Mutating a minibinder against a tail fiber protein

The target was a tail fiber protein, or possibly one domain of it, with this sequence: MAQISITRALAEVKSLNDRIEKATRQAVFATVTVGGKTTNGQDLQTATNQLKANLQSVQDLIARRQAVKTAIIRSNAVATVTINGKTLTVAEAIERKGSIDKERALMSVLQTQLGQVRSVVERNNVQMQGRIDTMLQAAVGKERKATEEELEAISKPYTASNVTAPLDPNGLEAVILKMEADINGFLFEVDFALSEANAKTLIEA

The starting design was a three-helix minibinder of 77 residues: SNDKNGEFYKYIRFLRRRYRGASRSIRRDVDQMFRIYDRIDDAADRAGSELTDAEYNREFDRAIDEFERVEARVLRQ

Predicted structure:
Amino acid sequence: MAQISITRALAEVKSLNDRIEKATRQAVFATVTVGGKTTNGQDLQTATNQLKANLQSVQDLIARRQAVKTAIIRSNAVATVTINGKTLTVAEAIERKGSIDKERALMSVLQTQLGQVRSVVERNNVQMQGRIDTMLQAAVGKERKATEEELEAISKPYTASNVTAPLDPNGLEAVILKMEADINGFLFEVDFALSEANAKTLIEA
Amino acid sequence: SNDKNGEFYKYIRFLRRRYRGASRSIRRDVDQMFRIYDRIDDAADRAGSELTDAEYNREFDRAIDEFERVEARVLRQ
Repeated sequence: MAQISITRALAEVKSLNDRIEKATRQAVFATVTVGGKTTNGQDLQTATNQLKANLQSVQDLIARRQAVKTAIIRSNAVATVTINGKTLTVAEAIERKGSIDKERALMSVLQTQLGQVRSVVERNNVQMQGRIDTMLQAAVGKERKATEEELEAISKPYTASNVTAPLDPNGLEAVILKMEADINGFLFEVDFALSEANAKTLIEA
Repeated sequence: SNDKNGEFYKYIRFLRRRYRGASRSIRRDVDQMFRIYDRIDDAADRAGSELTDAEYNREFDRAIDEFERVEARVLRQ
């Protein structure tokens, strides 16, 4: 086993994937004989040895790939990066990166619901004010201004029973802003932090 | 076979994005990383047919040694 960077290990995994796929598709692992002879003129013992070597070679490539990938996984569990002022293991950073779509999906729904709530509140209260204005006009007529006492006597009890207000105990505007800042700060740094860690971290593989 | 969804290729592509605004020298180094990737991909395609395992290993080691030298220059920025 040798010490190699994670970057070199990733290149080896790429190459092993290609070699395994090619060999699996193209290598011969069994054939036939006719009258005790090969059908292509090859010496029987040579053909036998080649069939055995072909299978062993692919199995060795698969075992090597597993060993390299396992070494990367073990390193990721202990090596650390600092992202947005917080220290994570490499594994934790990769996991958060892979689950970021769940965080975005929640943020999108929060934005939609907050917008809908604000729209309903605005629309309903404009309509309520229109009804108050109609009630005032019916009580005092168009030709004079309602006094402050007349305005309060009609609008205050009606508003108390008819005003629309948001029910937002979580404070979604602040939650959304924080989520956006955290997600953007993480995504801004994560790929560079992981790349730097991969170039500098050595593993036994 | 050219796996552009693999982690090694994605890393090089990230470096191209990261250093888009860097000097011409650094951008040329990142372009060289893609050429080295192509050399590794070509060697993997030839392994087991045109190349013995030993020949393949030598070509892979040469290519990745060069990649690491170029990488060190890029990351020093």

The site lay mainly on two helical stretches of the target. One ran from T7 to K22, with nonpolar L10 and A11 set among charged residues, and the other ran from D191 to A199 and included the aromatic F192. All structures and outcomes here were computed rather than measured, so real binding may differ. Each mutant was compared with the parent, meaning the best design up to that point, and every mutation was in the binder.

The F8I+S49K mutant showed poorer predicted binding. Isoleucine still lay against target L10 and A11, but the new loop lysine only rested against target K22, where serine had made a hydrogen bond. The binder's S1 also lost its hydrogen bonds. Bringing two lysines together may have hurt, though neither mutation was tested alone.

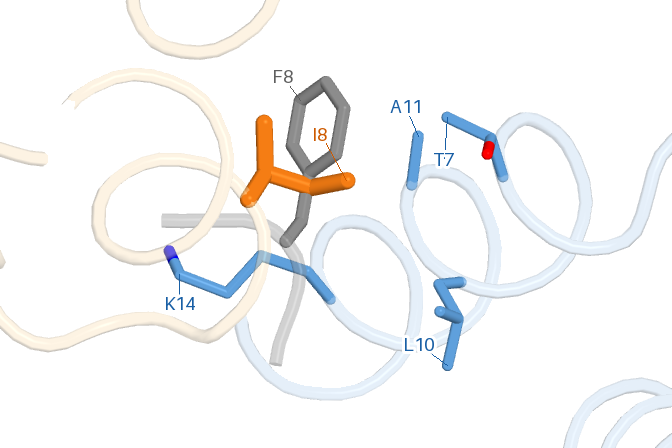
F8I beside target T7, L10, A11 and K14, with the old side chain gray, the new one orange and target residues blue. Each close-up shows one of several predicted models, with close polar atoms joined by dashes; the discussion ignores those that don't recur across predictions.

I40Y greatly weakened predicted affinity. In helix 2, the isoleucine had only grazed target K14 and S15, and with tyrosine the binder could not be placed reliably. There was probably too little room for a ring.

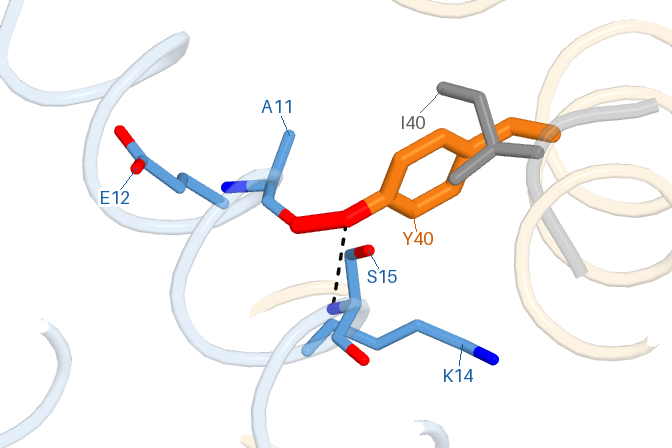
I40Y with target A11, E12, K14 and S15.

For L75F, the prediction was enhanced binding. Leucine, near the end of helix 3, had scarcely reached target A199, whereas phenylalanine packed against F192, S195, E196 and A199. The broad ring seemed to cover a surface that leucine had left unused. This mutant became the parent.

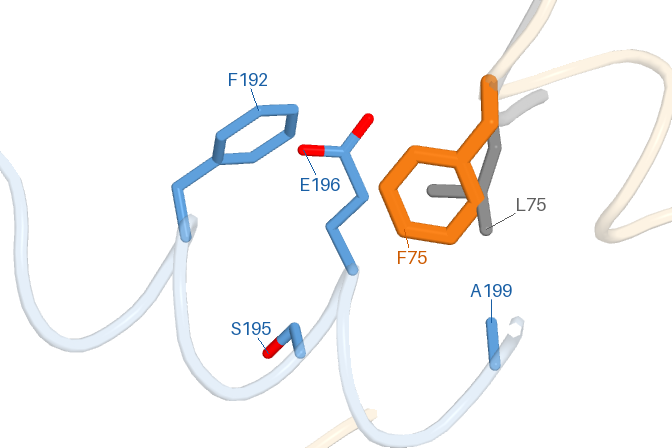
L75F with target F192, S195, E196 and A199.

With F60Y, modelled binding went down sharply. The helix 3 phenylalanine had lain across target A11, E12 and S15. Tyrosine kept only E12, adding a hydrogen bond to its backbone, while binder E68 and E71 lost their bonds to target S5 and T7. Making room for the hydroxyl may have displaced the helix.

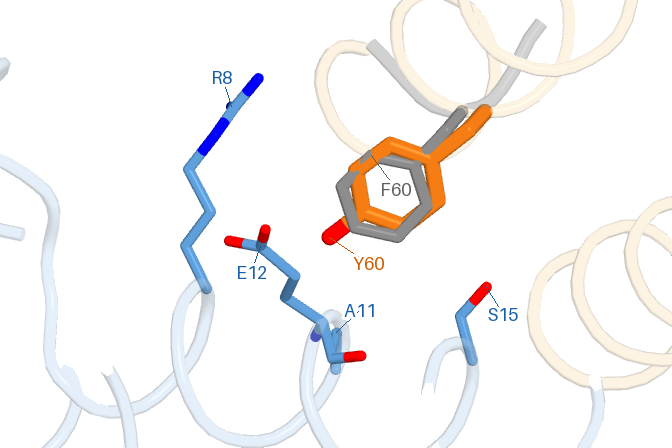
F60Y with target R8, A11, E12 and S15.

Following E71N, predicted binding was reduced. The glutamate in helix 3 had hydrogen-bonded to target T7 and packed against T7 and A199. Asparagine, shorter and neutral, apparently lacked the reach to do either, and binder F75 also lost contact with A199.

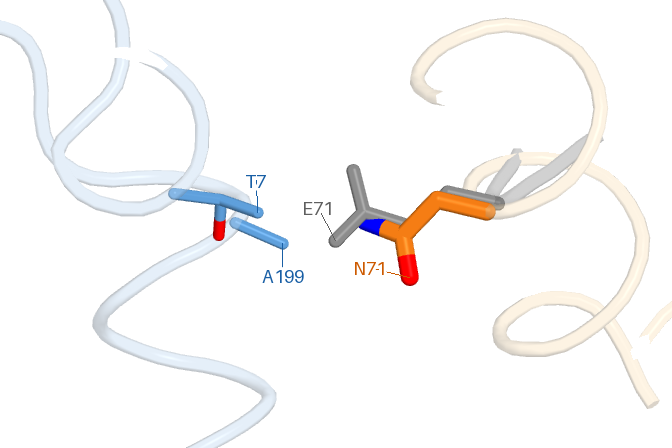
E71N with target T7 and A199.

Modelling suggested that with Y37W+E68K the binder lost much of its affinity. In the parent, Y37 in helix 2 hydrogen-bonded to and leaned on target K14, while E68 in helix 3 bonded to target S5 and formed a salt bridge with R8. The mutant had no dependable pose. Repulsion between the new lysine and R8 was a plausible cause, but the bulky tryptophan could have contributed.

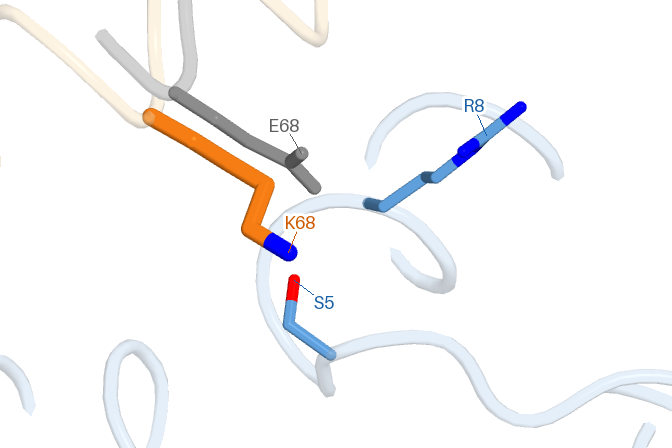
E68K with target S5 and R8.

The F14Y mutant showed better predicted binding. In helix 1, phenylalanine had contacted target D191, F192 and S195. Tyrosine stayed against D191 and added a hydrogen bond to the F192 backbone, and binder D3 gained one to target N17. Here the extra hydroxyl seemed to find a partner at little cost, unlike at position 60. F14Y joined L75F in the parent.

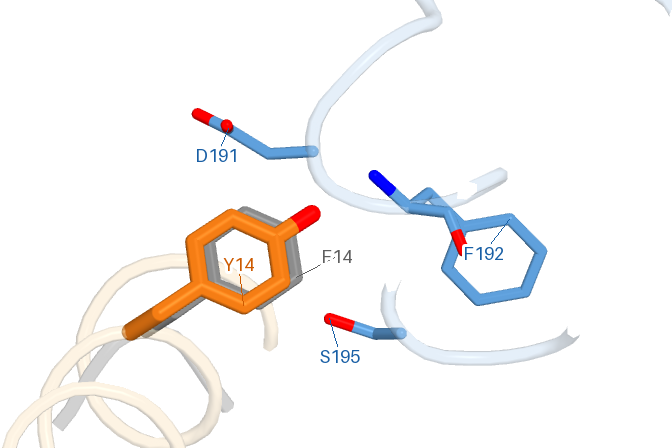
F14Y with target D191, F192 and S195.

A44V+F60A severely weakened computed affinity. Valine in helix 2 turned a glancing contact into packing on target D18 and K22, with a backbone hydrogen bond to K22. Alanine at 60, however, gave up nearly all the ring's contact with target A11, E12 and S15. That loss probably outweighed the gains, although the two effects were not separated.

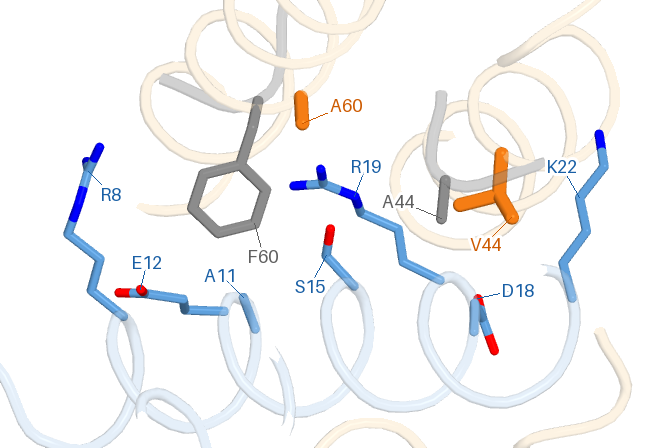
A44V+F60A with target A11, E12, S15, D18, R19 and K22.

For F75M, the prediction was reduced binding. Methionine held on to target S195 but let go of F192, E196 and A199, suggesting that a flexible chain could not stand in for the flat ring.

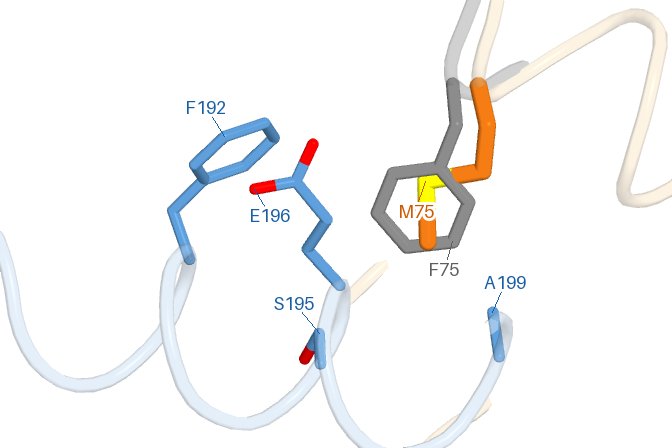
F75M with target F192, S195, E196 and A199.

With I64E, predicted binding fell steeply. The helix 3 isoleucine had sat against target R8 and A11, and the mutant gave no reliable complex. Although glutamate can pair with arginine, this spot probably needed a nonpolar group against the alanine and the hydrocarbon part of R8.

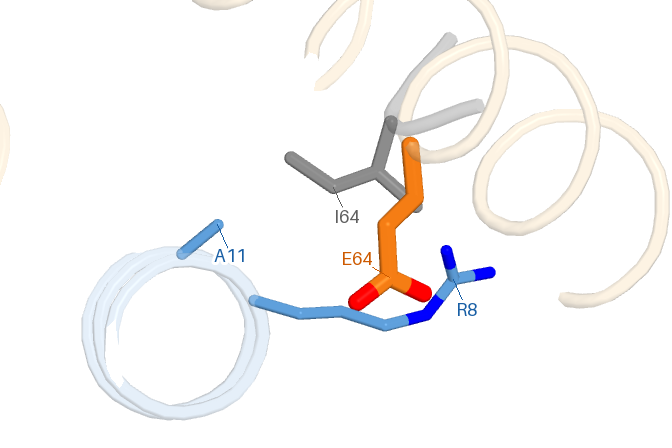
I64E laid onto the parent's pose, with target R8 and A11.

Following F67Y, modelled binding was greatly reduced. The phenylalanine in helix 3 had rested on target T7, and adding a hydroxyl left the binder's placement uncertain. That contact did not explain so large an effect, though the hydroxyl may have been buried without a partner.

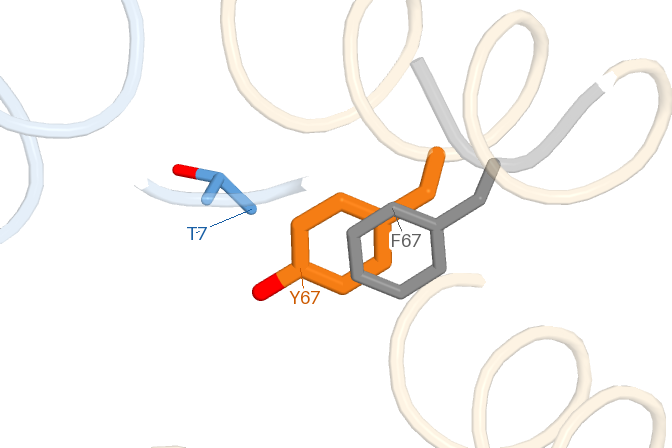
F67Y with target T7.

Modelling suggested that A47E cost the binder a great deal of affinity. This loop position kept its backbone hydrogen bond to target K22 and exchanged packing on R19 for a salt bridge. Meanwhile, binder S49 and D3 lost their bonds to target K22 and N17. The larger, charged side chain may have disturbed the loop more than the salt bridge could repay.

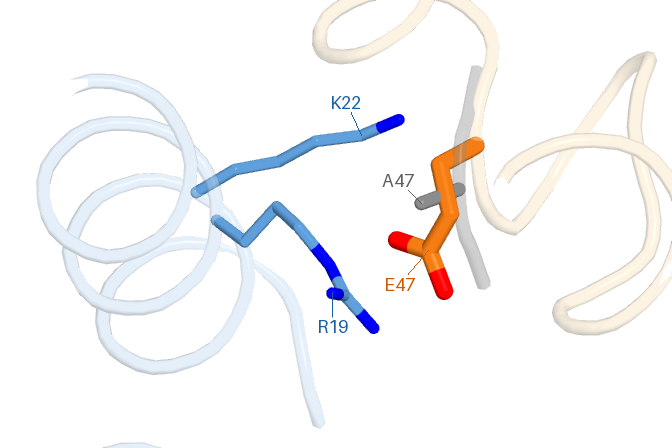
A47E with target R19 and K22.

The Y56F+E71D mutant showed far poorer predicted binding. Both mutations removed hydrogen bonds from helix 3: phenylalanine still lay on target R19 but could not bond to S15, and aspartate fell short of T7. Binder F60 and F75 also lost some packing. Shortening position 71 had hurt before, but each mutation's share here was unknown.

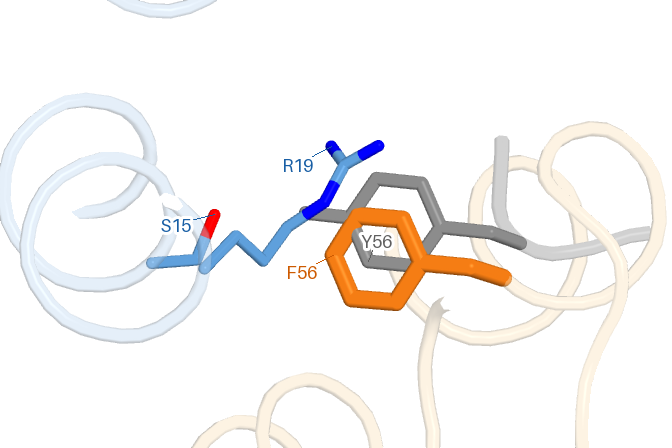
Y56F with target S15 and R19.

Y37Q weakened predicted affinity by a wide margin. Glutamine still touched target K14, although binder D41 no longer packed against that lysine. An aromatic face may have supported the lysine's chain better, but the contacts changed too little to account for the size of the drop.

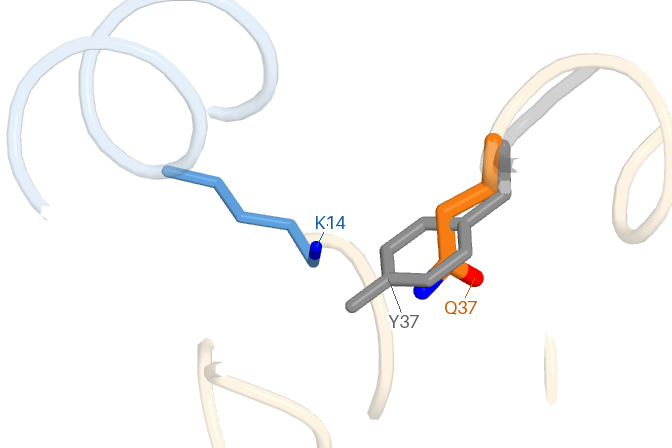
Y37Q with target K14.

For A47S, the prediction was essentially unchanged binding. Serine preserved the packing on target R19 and the backbone bond to K22, and added a hydrogen bond to R19. A small side chain seemed to fit, with the new bond perhaps merely replacing one to water. The parent kept its alanine.

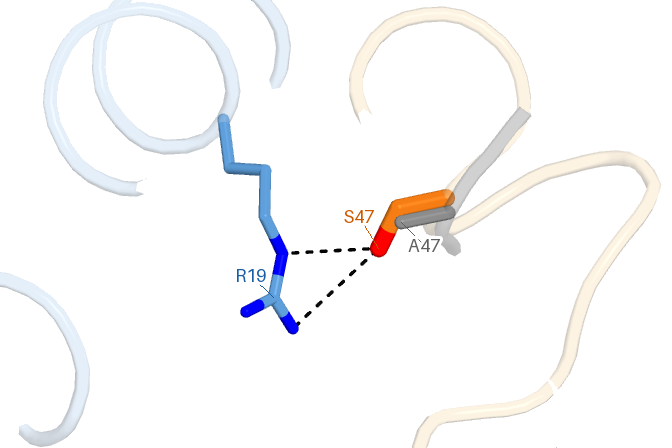
A47S with target R19.

With R18Y+I64L, modelled binding went up. In helix 1, arginine had only brushed target F192, whereas tyrosine packed against it. Leucine at 64 maintained the contacts with target R8 and A11, while binder F67 came away from T7. The aromatic pairing was an attractive explanation, but a better-fitting leucine could also have mattered. Both mutations were carried forward.

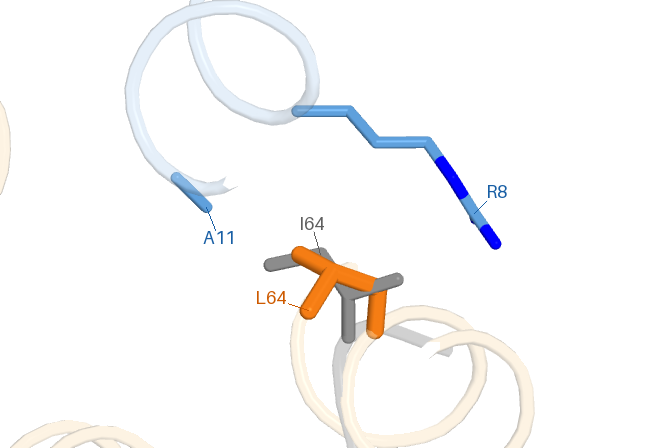
I64L with target R8 and A11.

Following F75V, predicted binding was sharply reduced. Valine reached only target E196, leaving F192, S195 and A199. New contacts elsewhere, including a hydrogen bond from binder R76 to the backbone of target A199, did not compensate. As with leucine and methionine, the missing ring was the likely reason.

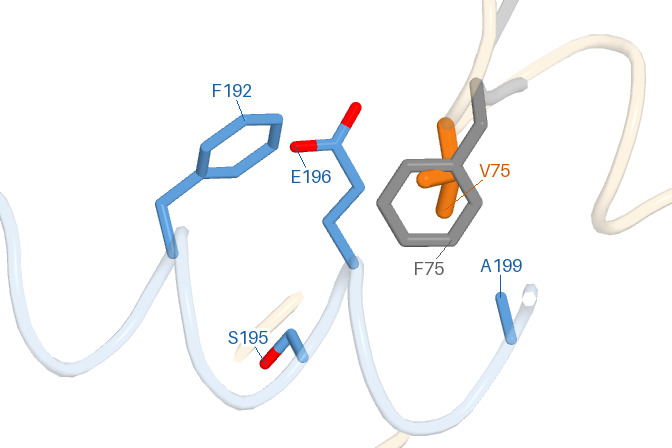
F75V with target F192, S195, E196 and A199.

Modelling suggested a large loss of affinity with Y19I. This helix 1 tyrosine had hardly touched target F192, and isoleucine made no consistent contact. However, binder Y14 lost both its packing and its hydrogen bond with F192, and binder Y11 moved from target T7 to N198. Y19 probably helped to hold its neighbours in position.

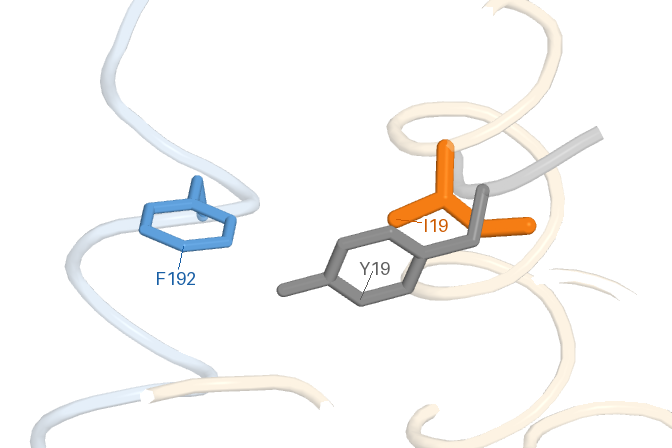
Y19I with target F192.

The best design overall carried F14Y+R18Y+I64L+L75F. It was predicted to bind far better than the starting design, with a confidently modelled interface. Its sequence was: SNDKNGEFYKYIRYLRRYYRGASRSIRRDVDQMFRIYDRIDDAADRAGSELTDAEYNREFDRALDEFERVEARVFRQ

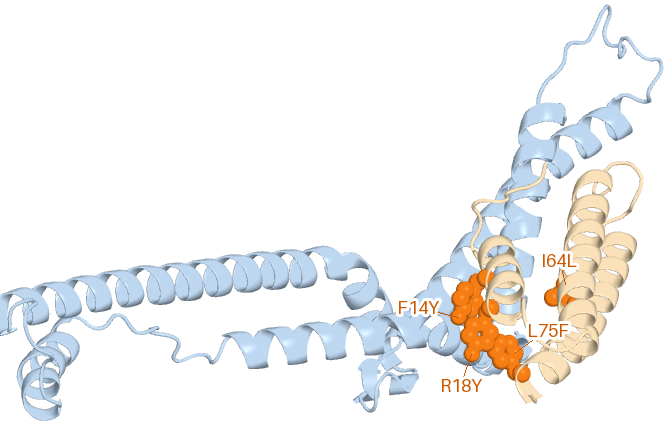
The whole final complex, with the target pale blue, the binder pale orange and the side chains changed from the start as orange spheres.

Taken together, the predictions favored aromatic side chains around target F192: phenylalanine at binder position 75, a hydrogen-bonding tyrosine at 14, a supporting tyrosine at 19 and possibly another at 18. Along the other target helix, they favored phenylalanine at 60 and leucine or isoleucine at 64 over A11, phenylalanine at 67 near T7, and tyrosine at 37 against K14. The preferred polar arrangement had glutamate at 71 reaching target T7 and a small residue at 47 beside R19 and K22. It also retained acidic residues around target R8 and tyrosine at 56 bonded to S15, though these were never tested singly. The changes to avoid, by these predictions, were hydroxyls on the rings at 60 and 67, bulk at 40, negative charge at 47 or 64, shorter side chains at 71, and loss of the ring at 19, 37 or 75.